A leucine on a loop of the target, close to a proline and a valine, marked one side of the binding site on this YceI family protein from a Saprospirales bacterium. The site also included a helical stretch with both polar and nonpolar side chains. The binder was a 75-residue minibinder. All structures and binding outcomes were predicted by computation, and none was measured experimentally.

Target sequence: MIGSFALQSQNIYYSREARISFYSKAPLEDIEAHNNRGSSVIDFDNCRIESSVLIRGFMFEKSLMQEHFNENYMESHKYPRATFKGTFVNCEEITIDSDGTYPFTVEGELEMREITGDVIAEGEIVVENGQISGKAEFTVKVTDYNIRIPALVSDNIARAIDVRIEANYQKLDR

Starting binder sequence: QSSSSSSLNAELKSLLKKFLRAAQRSFNNGEEASESYGGISLEEFKSALDALDDDDEALKRYARTTLRFIERKLQ

Backbone model:
């Protein structure tokens, strides 16, 4: 929802099909999941971003791994969403009126499993012919969110997860 | 006996882990669901899980999820 953004903001952009991927490299098996139903809103006037994704929307190649992800690691029936709220550190350097590629840093909080953790994300906003797209990367430590991995499988799942986000944004006409 | 109980739990966990590792390898190779893994039958696995008197909830949750997954695939 866009309830936390200022009503008079003129440059609000949103996506409902943000693509979120995460990667875990392990000696025995690389693990990869994708979710194409992320929500993301950027308020360029107030330098804020909010994003949300349903955990059950993550798709894995191996269905047993997807089952464990939902049932054991995330408990997605109890904690259905991951949500992020952040602020662009260098917002004044992003000029959405001019074509270009604008690197950014976002500092914010990621909430998963009702636990909030600090995140620093790096990425780029691309403006091309008035169209705005973005990509970002950050790392999540599974222990920060009380995600319990049994010793039997701990060598197969890295404790740090690389997250990548890509989104095409549309301007909110208000 | 506390010593006997701890030894039984260790044996039960070893059996569960052997089954679980073999099942994981089988599904990673794209194989269809089986009624045994690592030389351990599905019934032996269920009995060991039911008998385990241990606070290792992560192992038990992992085992239950794998069991449900296999049972659904066998239906």
């Amino acid at each position: 929802m866009i309830g936390s953004f200022a009503l008079q903001s003129q440059n609000i952009y949103y996506s409902r099909e943000a693509r979120i991927s995460f990667y875990s490299k392990a000696p025995l098996e690389d693990i990869e999941a994708h979710n194409n139903r992320g929500s993301s809103v950027i308020d360029f006037d107030n330098c804020r971003i909010e994003s949300s994704v349903l955990i059950r929307g993550f798709m894995f190649e191996k269905s047993l791994m997807q089952e464990h992800f939902n049932e054991n690691y995330m408990e997605s029936h109890k904690y259905p969403r991951a949500t992020f709220k952040g602020t662009f550190v260098n917002c004044e350097e992003i000029t959405i009126d001019s074509d270009g590629t604008y690197p950014f840093t976002v500092e914010g909080e990621l909430e998963m499993r009702e636990i909030t953790g600090d995140v620093i994300a790096e990425g780029e906003i691309v403006v091309e012919n008035g169209q705005i797209s973005g990509k970002a990367e950050f790392t999540v430590k599974v222990t920060d969110y009380n995600i319990r991995i049994p010793a039997l499988v701990s060598d197969n799942i890295a404790r740090a997860i690389d997250v990548r986000i890509e989104a095409n944004y549309q301007k909110l006409d208000r | 006996q506390s010593s006997s109980s701890s030894s039984l739990n260790a044996e039960l966990k070893s059996l569960l882990k052997k089954f679980l590792r073999a099942a994981q390898r089988s599904f990673n190779n794209g194989e269809e669901a089986s009624e045994s893994y690592g030389g351990i039958s599905l019934e032996e696995f269920k009995s060991a899980l039911d008998a385990l008197d241990d606070d290792d909830e992560a192992l038990k949750r992992y085992a239950r999820t794998t069991l449900r997954f296999i049972e659904r695939k066998l239906q």

Helices 1 and 3 of the binder faced the target. Each trial mutated the baseline, meaning the best design up to that point, and was compared with it.

## Trial 1: N28D+K73R

Binder Asn28, in helix 1, only grazed target Lys62, while binder Lys73, in helix 3, had no consistent target contact. The double mutant was favored by the calculation and became the baseline. Asp28 rested against target Lys62 and made a backbone hydrogen bond with it, and Arg73 brushed target Ser63. A carboxylate beside a lysine may have helped, but neither mutation was tested alone, so the gain could not be assigned to either.

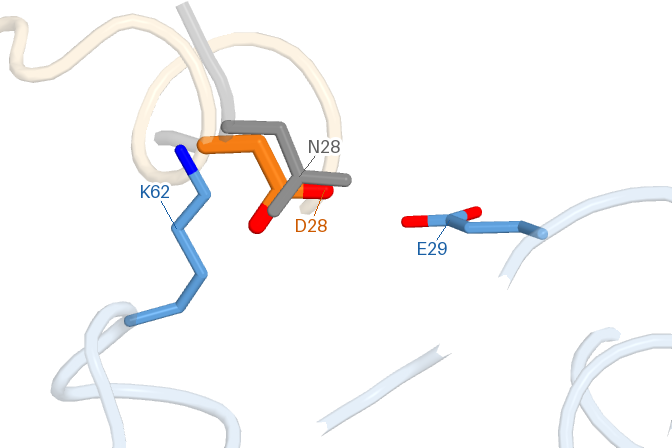
N28D is shown near target Glu29 and Lys62, with the old side chain in gray, the new one in orange and the target's residues in blue. Each close-up shows one of several predicted models, with close polar atoms joined by dashes; the text goes by what most predictions agree on, which may be fewer bonds.

## Trial 2: D28W

The newly introduced binder Asp28 lay against target Lys62 and shared a backbone hydrogen bond with it. With tryptophan in its place, the design was predicted to bind more weakly and was not kept. Trp28 retained both interactions and also reached target Glu29 and Ile31. The added surface apparently did not make up for losing a negative charge beside the lysine.

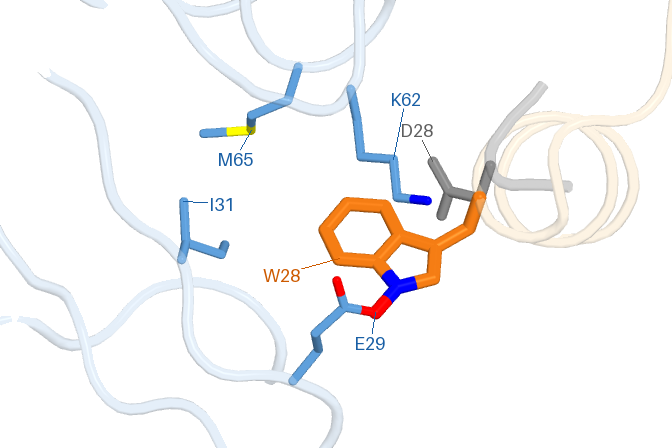
D28W is shown with target Glu29, Ile31, Lys62 and Met65.

## Trial 3: T65E

Binder Thr65, in helix 3, sat against target Glu67, His68 and Asn72 and hydrogen-bonded to Asn72. The calculation strongly disfavored glutamate here, and the baseline stood. The variant could not be placed reliably on the target. A longer, negatively charged side chain probably fitted poorly in this close space, especially beside target Glu67.

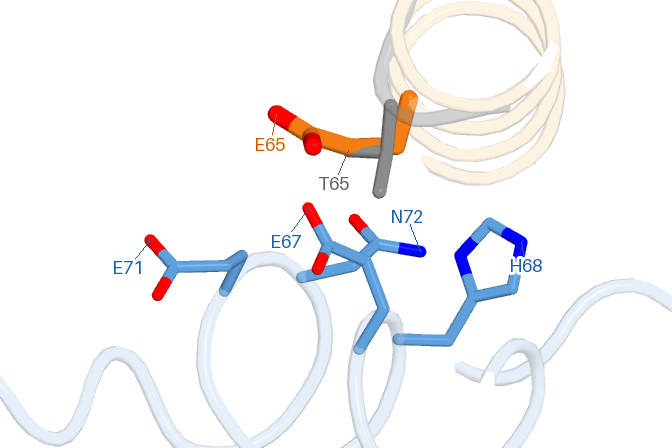
T65E is shown with target Glu67, His68, Glu71 and Asn72.

## Trial 4: L59K

Binder Leu59, in helix 3, made only marginal contact with target Leu152. The lysine variant was predicted to bind more weakly and was set aside. Lys59 leaned on target Leu152, while binder Tyr62 lost contact with that residue and binder Asp28 came close to the like-charged target Glu29. Binder Asp56 gained a salt bridge to target Arg148, and binder Arg61 a hydrogen bond to the backbone of target Asn72. These gains may have been outweighed by disturbed nonpolar packing at the loop.

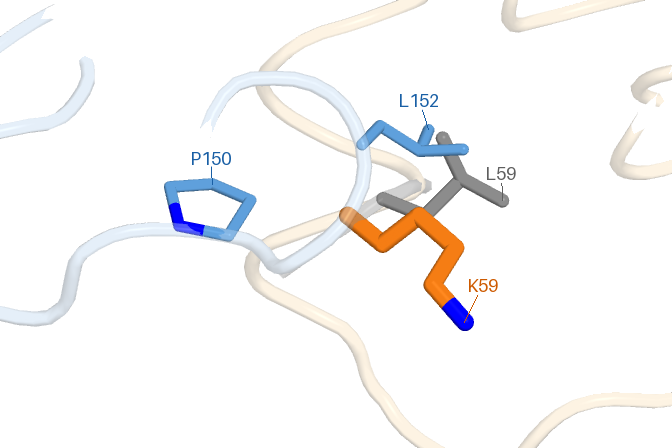
L59K is shown with target Pro150 and Leu152.

## Trial 5: F27A+Y62L

Binder Phe27, in helix 1, covered target Leu64, and binder Tyr62, in helix 3, contacted target His68, Pro150, Leu152 and Val153. Replacing both rings was strongly disfavored by the calculation, so neither mutation was retained. No dependable bound arrangement emerged. The smaller side chains probably left gaps in the nonpolar interface, although their separate effects were not resolved.

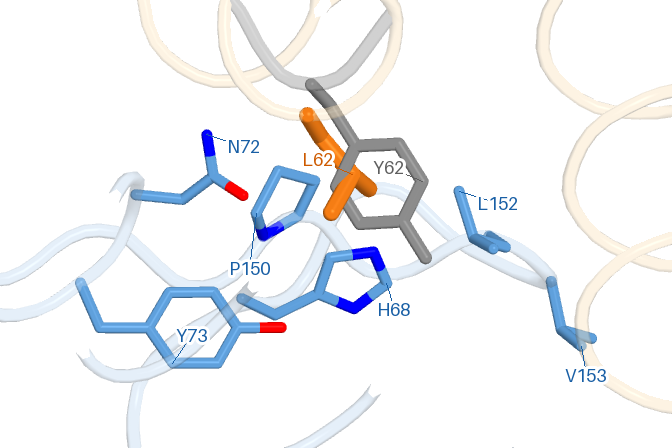
Y62L is shown with target His68, Asn72, Tyr73, Pro150, Leu152 and Val153.

## Trial 6: Q24K

Binder Gln24, in helix 1, lightly touched target Leu64. The lysine variant was predicted to bind more tightly and became the baseline. Lys24 formed a salt bridge with target Glu29 and lay along Leu64, although binder Thr65 lost its hydrogen bond to target Asn72. Lysine likely suited this position because its hydrocarbon stem could cover the leucine while its charged tip reached the glutamate.

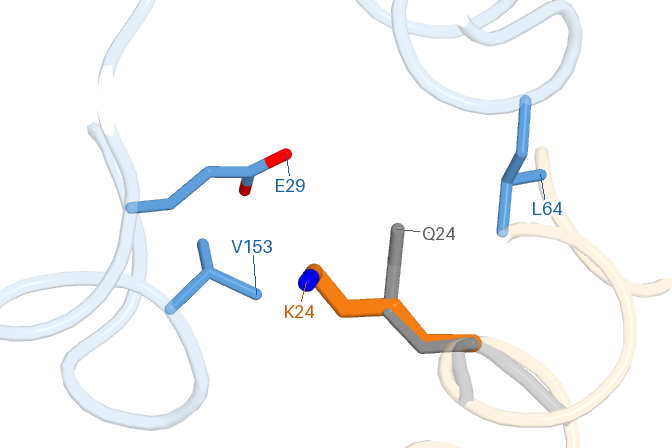
Q24K is shown with target Glu29, Leu64 and Val153.

## Trial 7: R21K+F69L

Binder Arg21, in helix 1, rested on target Leu152, and binder Phe69, in helix 3, spanned target Ser63, Leu64 and Glu67. The double mutant was predicted to bind much more weakly and was dropped. Lys21 only skimmed target Leu152, and Leu69 kept target Leu64 and Glu67 but no longer reached Ser63. Binder Thr65 also lost contact with target Glu67, and binder Lys24 approached the like-charged target Lys62. Reduced packing at either mutated position could have contributed.

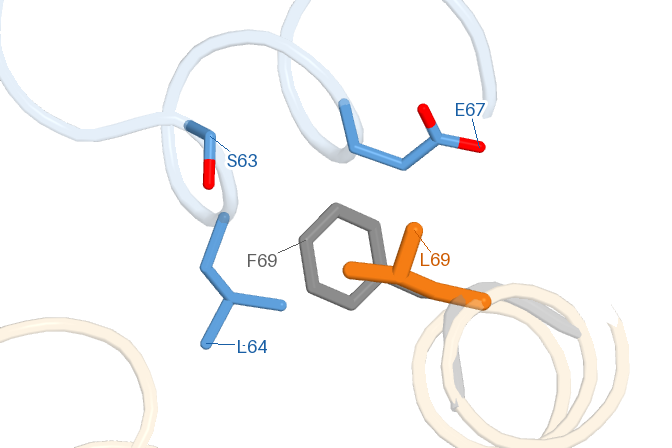
F69L is shown with target Ser63, Leu64 and Glu67.

## Trial 8: R61F

Binder Arg61, in helix 3, formed hydrogen bonds with target Asn72, including its backbone, and a salt bridge with target Glu75. Phenylalanine left predicted binding essentially unchanged, and the baseline was retained. Phe61 made only a glancing contact with target Asn72. The lost polar interactions may have been worth little because water competed for the same groups.

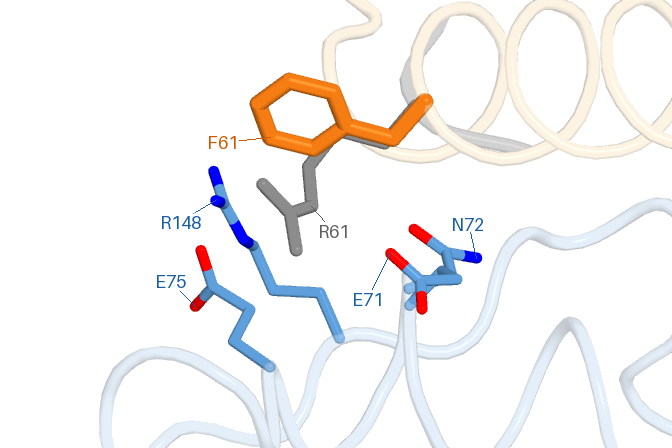
R61F is shown with target Glu71, Asn72, Glu75 and Arg148.

## Trial 9: L20M

Binder Leu20, in helix 1, sat against target Leu152. The calculation strongly disfavored methionine, and the mutation was not kept. Met20 still met target Leu152, but contacts shifted elsewhere. Binder Phe27 left target Leu64, binder Ala58 left target Pro150, and binder Arg61 lost a hydrogen bond to target Asn72. Meanwhile, binder Tyr62 reached target Tyr73, and binder Thr65 gained contact with target Glu71 and a hydrogen bond to Asn72. The branched shape of leucine may have been needed to keep the two helices properly seated.

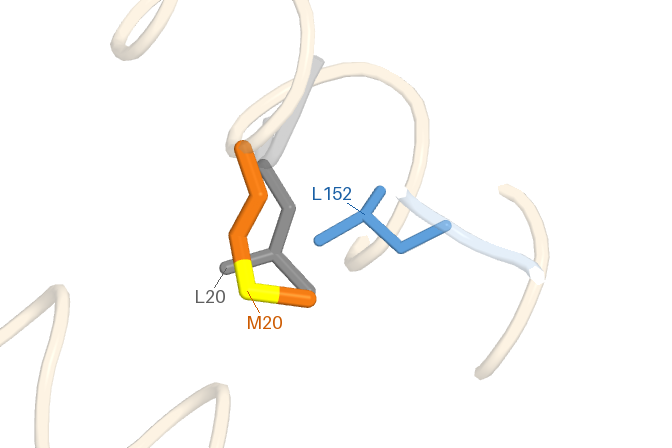
L20M is shown with target Leu152.

## Trial 10: F69M

Binder Phe69, which lay across target Ser63, Leu64 and Glu67, was next mutated alone. The methionine variant was predicted to bind far more weakly and was discarded. Met69 touched the same target residues, and binder Arg73 gained a hydrogen bond to target Ser63, so the contacts did not explain the decline. A flat, rigid ring may have covered this surface better than a flexible chain.

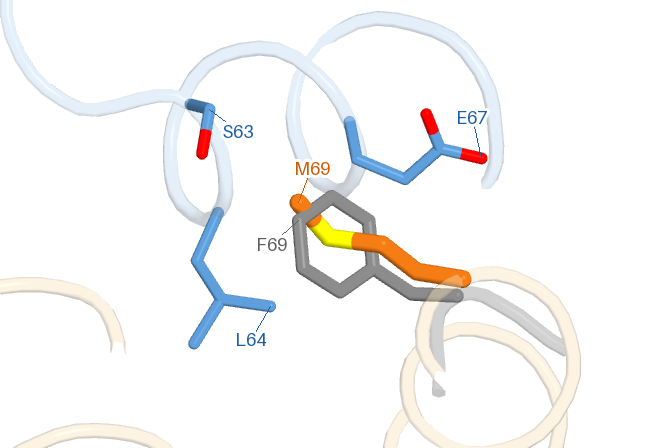
F69M is shown with target Ser63, Leu64 and Glu67.

## Trial 11: L59K

L59K was repeated on the baseline containing Lys24, in which binder Leu59 just brushed target Pro150. It was again disfavored by the calculation and left out. Lys59 settled against target Leu152, while binder Arg21 gave up that leucine and formed a salt bridge with target Asp155. Binder Ala58 lost contact with target Pro150, and binder Arg61 lost a hydrogen bond to target Asn72. Binder Thr65 gained a hydrogen bond to that asparagine and contact with target Glu71. In both backgrounds, lysine seemed to displace existing packing against the loop.

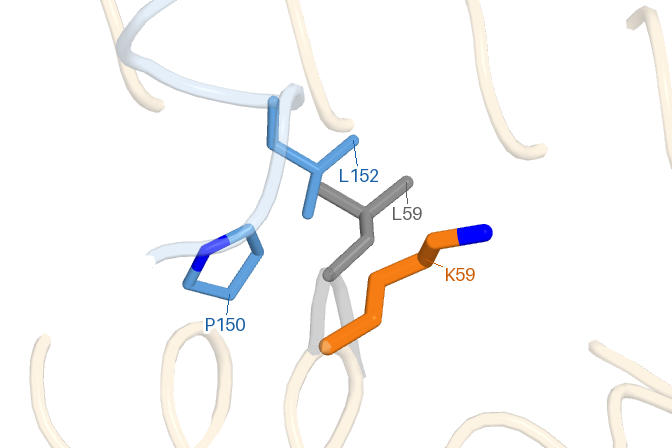
L59K is shown in this background with target Pro150 and Leu152.

## Trial 12: F69K

Lysine replaced the ring of binder Phe69 that covered target Ser63, Leu64 and Glu67. Predicted binding became much weaker, and phenylalanine was retained. The calculation found no reliable placement for the variant. Any attraction to target Glu67 apparently could not replace aromatic packing over Leu64.

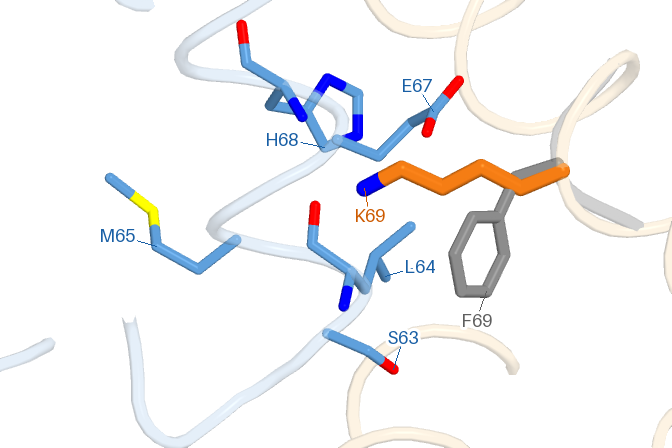
F69K is overlaid on the baseline pose with target Ser63, Leu64, Met65, Glu67 and His68.

## Trial 13: R72F

Binder Arg72, in helix 3, formed a salt bridge with target Glu67. The phenylalanine variant was disfavored by the calculation and was not carried forward. Phe72 had no persistent contact with the target. The mutation probably removed a useful charge pair without finding a nonpolar surface in exchange.

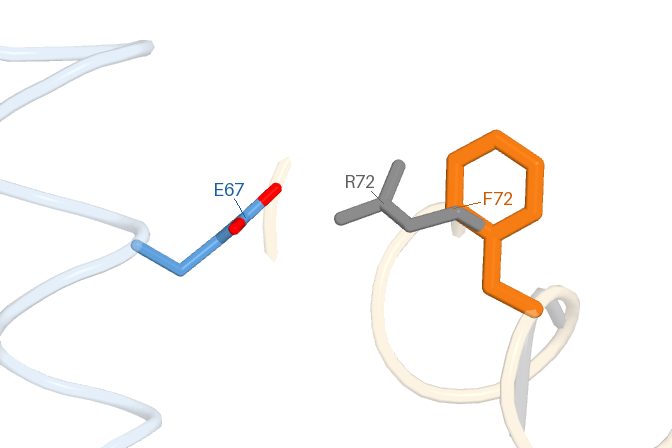
R72F is shown with target Glu67.

## Trial 14: F69R

Arginine was substituted for binder Phe69 at its contact with target Ser63, Leu64 and Glu67. The variant was predicted to bind much more weakly, leaving the baseline in place. Its position on the target was uncertain. The guanidinium group is flat but also charged and strongly hydrated, which likely made it a poor substitute for a phenyl ring beside target Leu64.

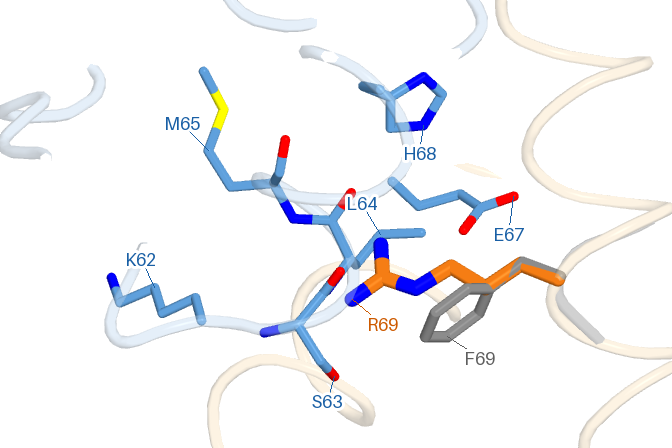
F69R is overlaid on the baseline pose with target Lys62, Ser63, Leu64, Met65, Glu67 and His68.

## Trial 15: Y62R

Binder Tyr62 linked target His68 in the helical stretch with Pro150, Leu152 and Val153 in the target loop. Arginine was strongly disfavored by the calculation and was not adopted. No well-defined complex was obtained. This largely nonpolar pocket probably suited an aromatic ring and offered little compensation for burying a charge.

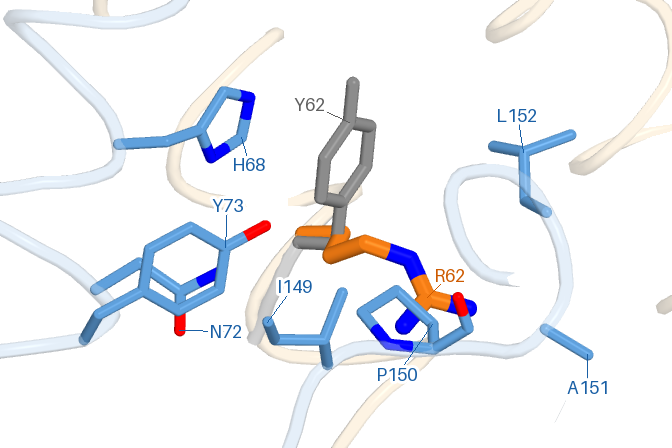
Y62R is overlaid on the baseline pose with target His68, Asn72, Tyr73 and Ile149 through Leu152.

## Trial 16: K17E

Binder Lys17, in helix 1, lay against target Leu152. The glutamate variant was predicted to bind more tightly and became the baseline. Glu17 kept the same contact and gained no new partner, so the contacts did not account for the improvement. A change in longer-range electrostatics or helix stability was possible but was not established.

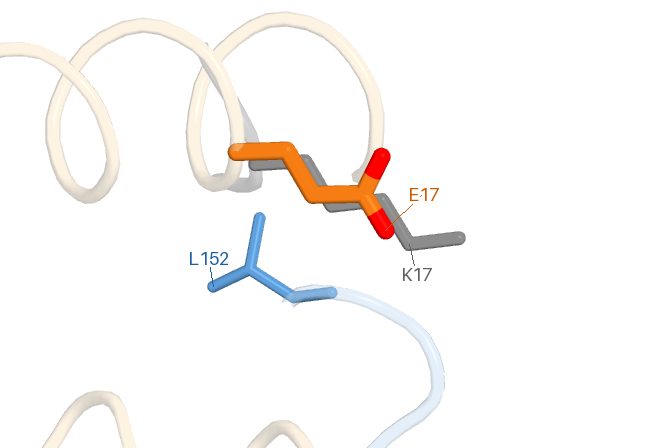
K17E is shown with target Leu152.

## Final design and requirements of the site

The best design overall carried K17E+Q24K+N28D+K73R. It was predicted to bind much more tightly than the starting design, and its interface was modelled with confidence.

Final binder sequence: QSSSSSSLNAELKSLLEKFLRAAKRSFDNGEEASESYGGISLEEFKSALDALDDDDEALKRYARTTLRFIERRLQ

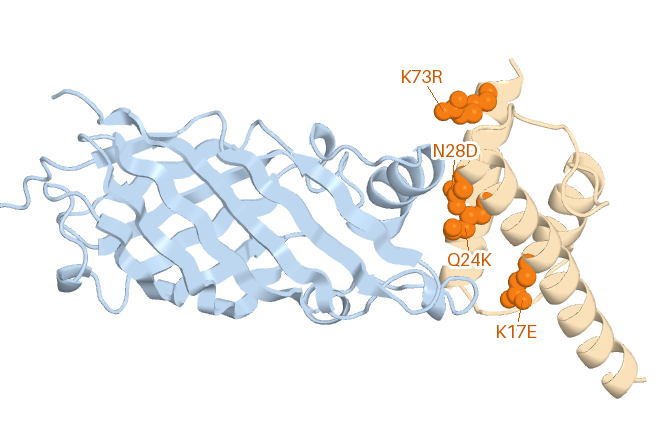
The final complex is shown with the target in pale blue, the binder in pale orange and the side chains that differ from the start as orange spheres.

The predictions favored keeping the central packing intact: binder Phe69 over target Ser63, Leu64 and Glu67; binder Tyr62 between target His68 and the Pro150 to Val153 loop; and binder Leu20 against target Leu152. They also favored the small, uncharged binder Thr65 beside target Glu67, His68 and Asn72. Binder Phe27 on target Leu64 and binder Arg21 on target Leu152 added to this packing, although neither was mutated alone. Binder Thr66, which hydrogen-bonded to target His68, was untested.

Around this center, the predictions favored complementary charges, with binder Lys24 at target Glu29 and binder Arg72 at target Glu67. Binder Asp28, preferred over tryptophan, formed a salt bridge with target Lys62 in the final model despite lying near target Glu29. Glutamate was favored over lysine at binder position 17, while position 61 tolerated phenylalanine without benefit.

The predictions argued against charged replacements at binder positions 59, 62, 65 and 69, methionine at 20 or 69, and aromatic replacements for the charges at 28 and 72.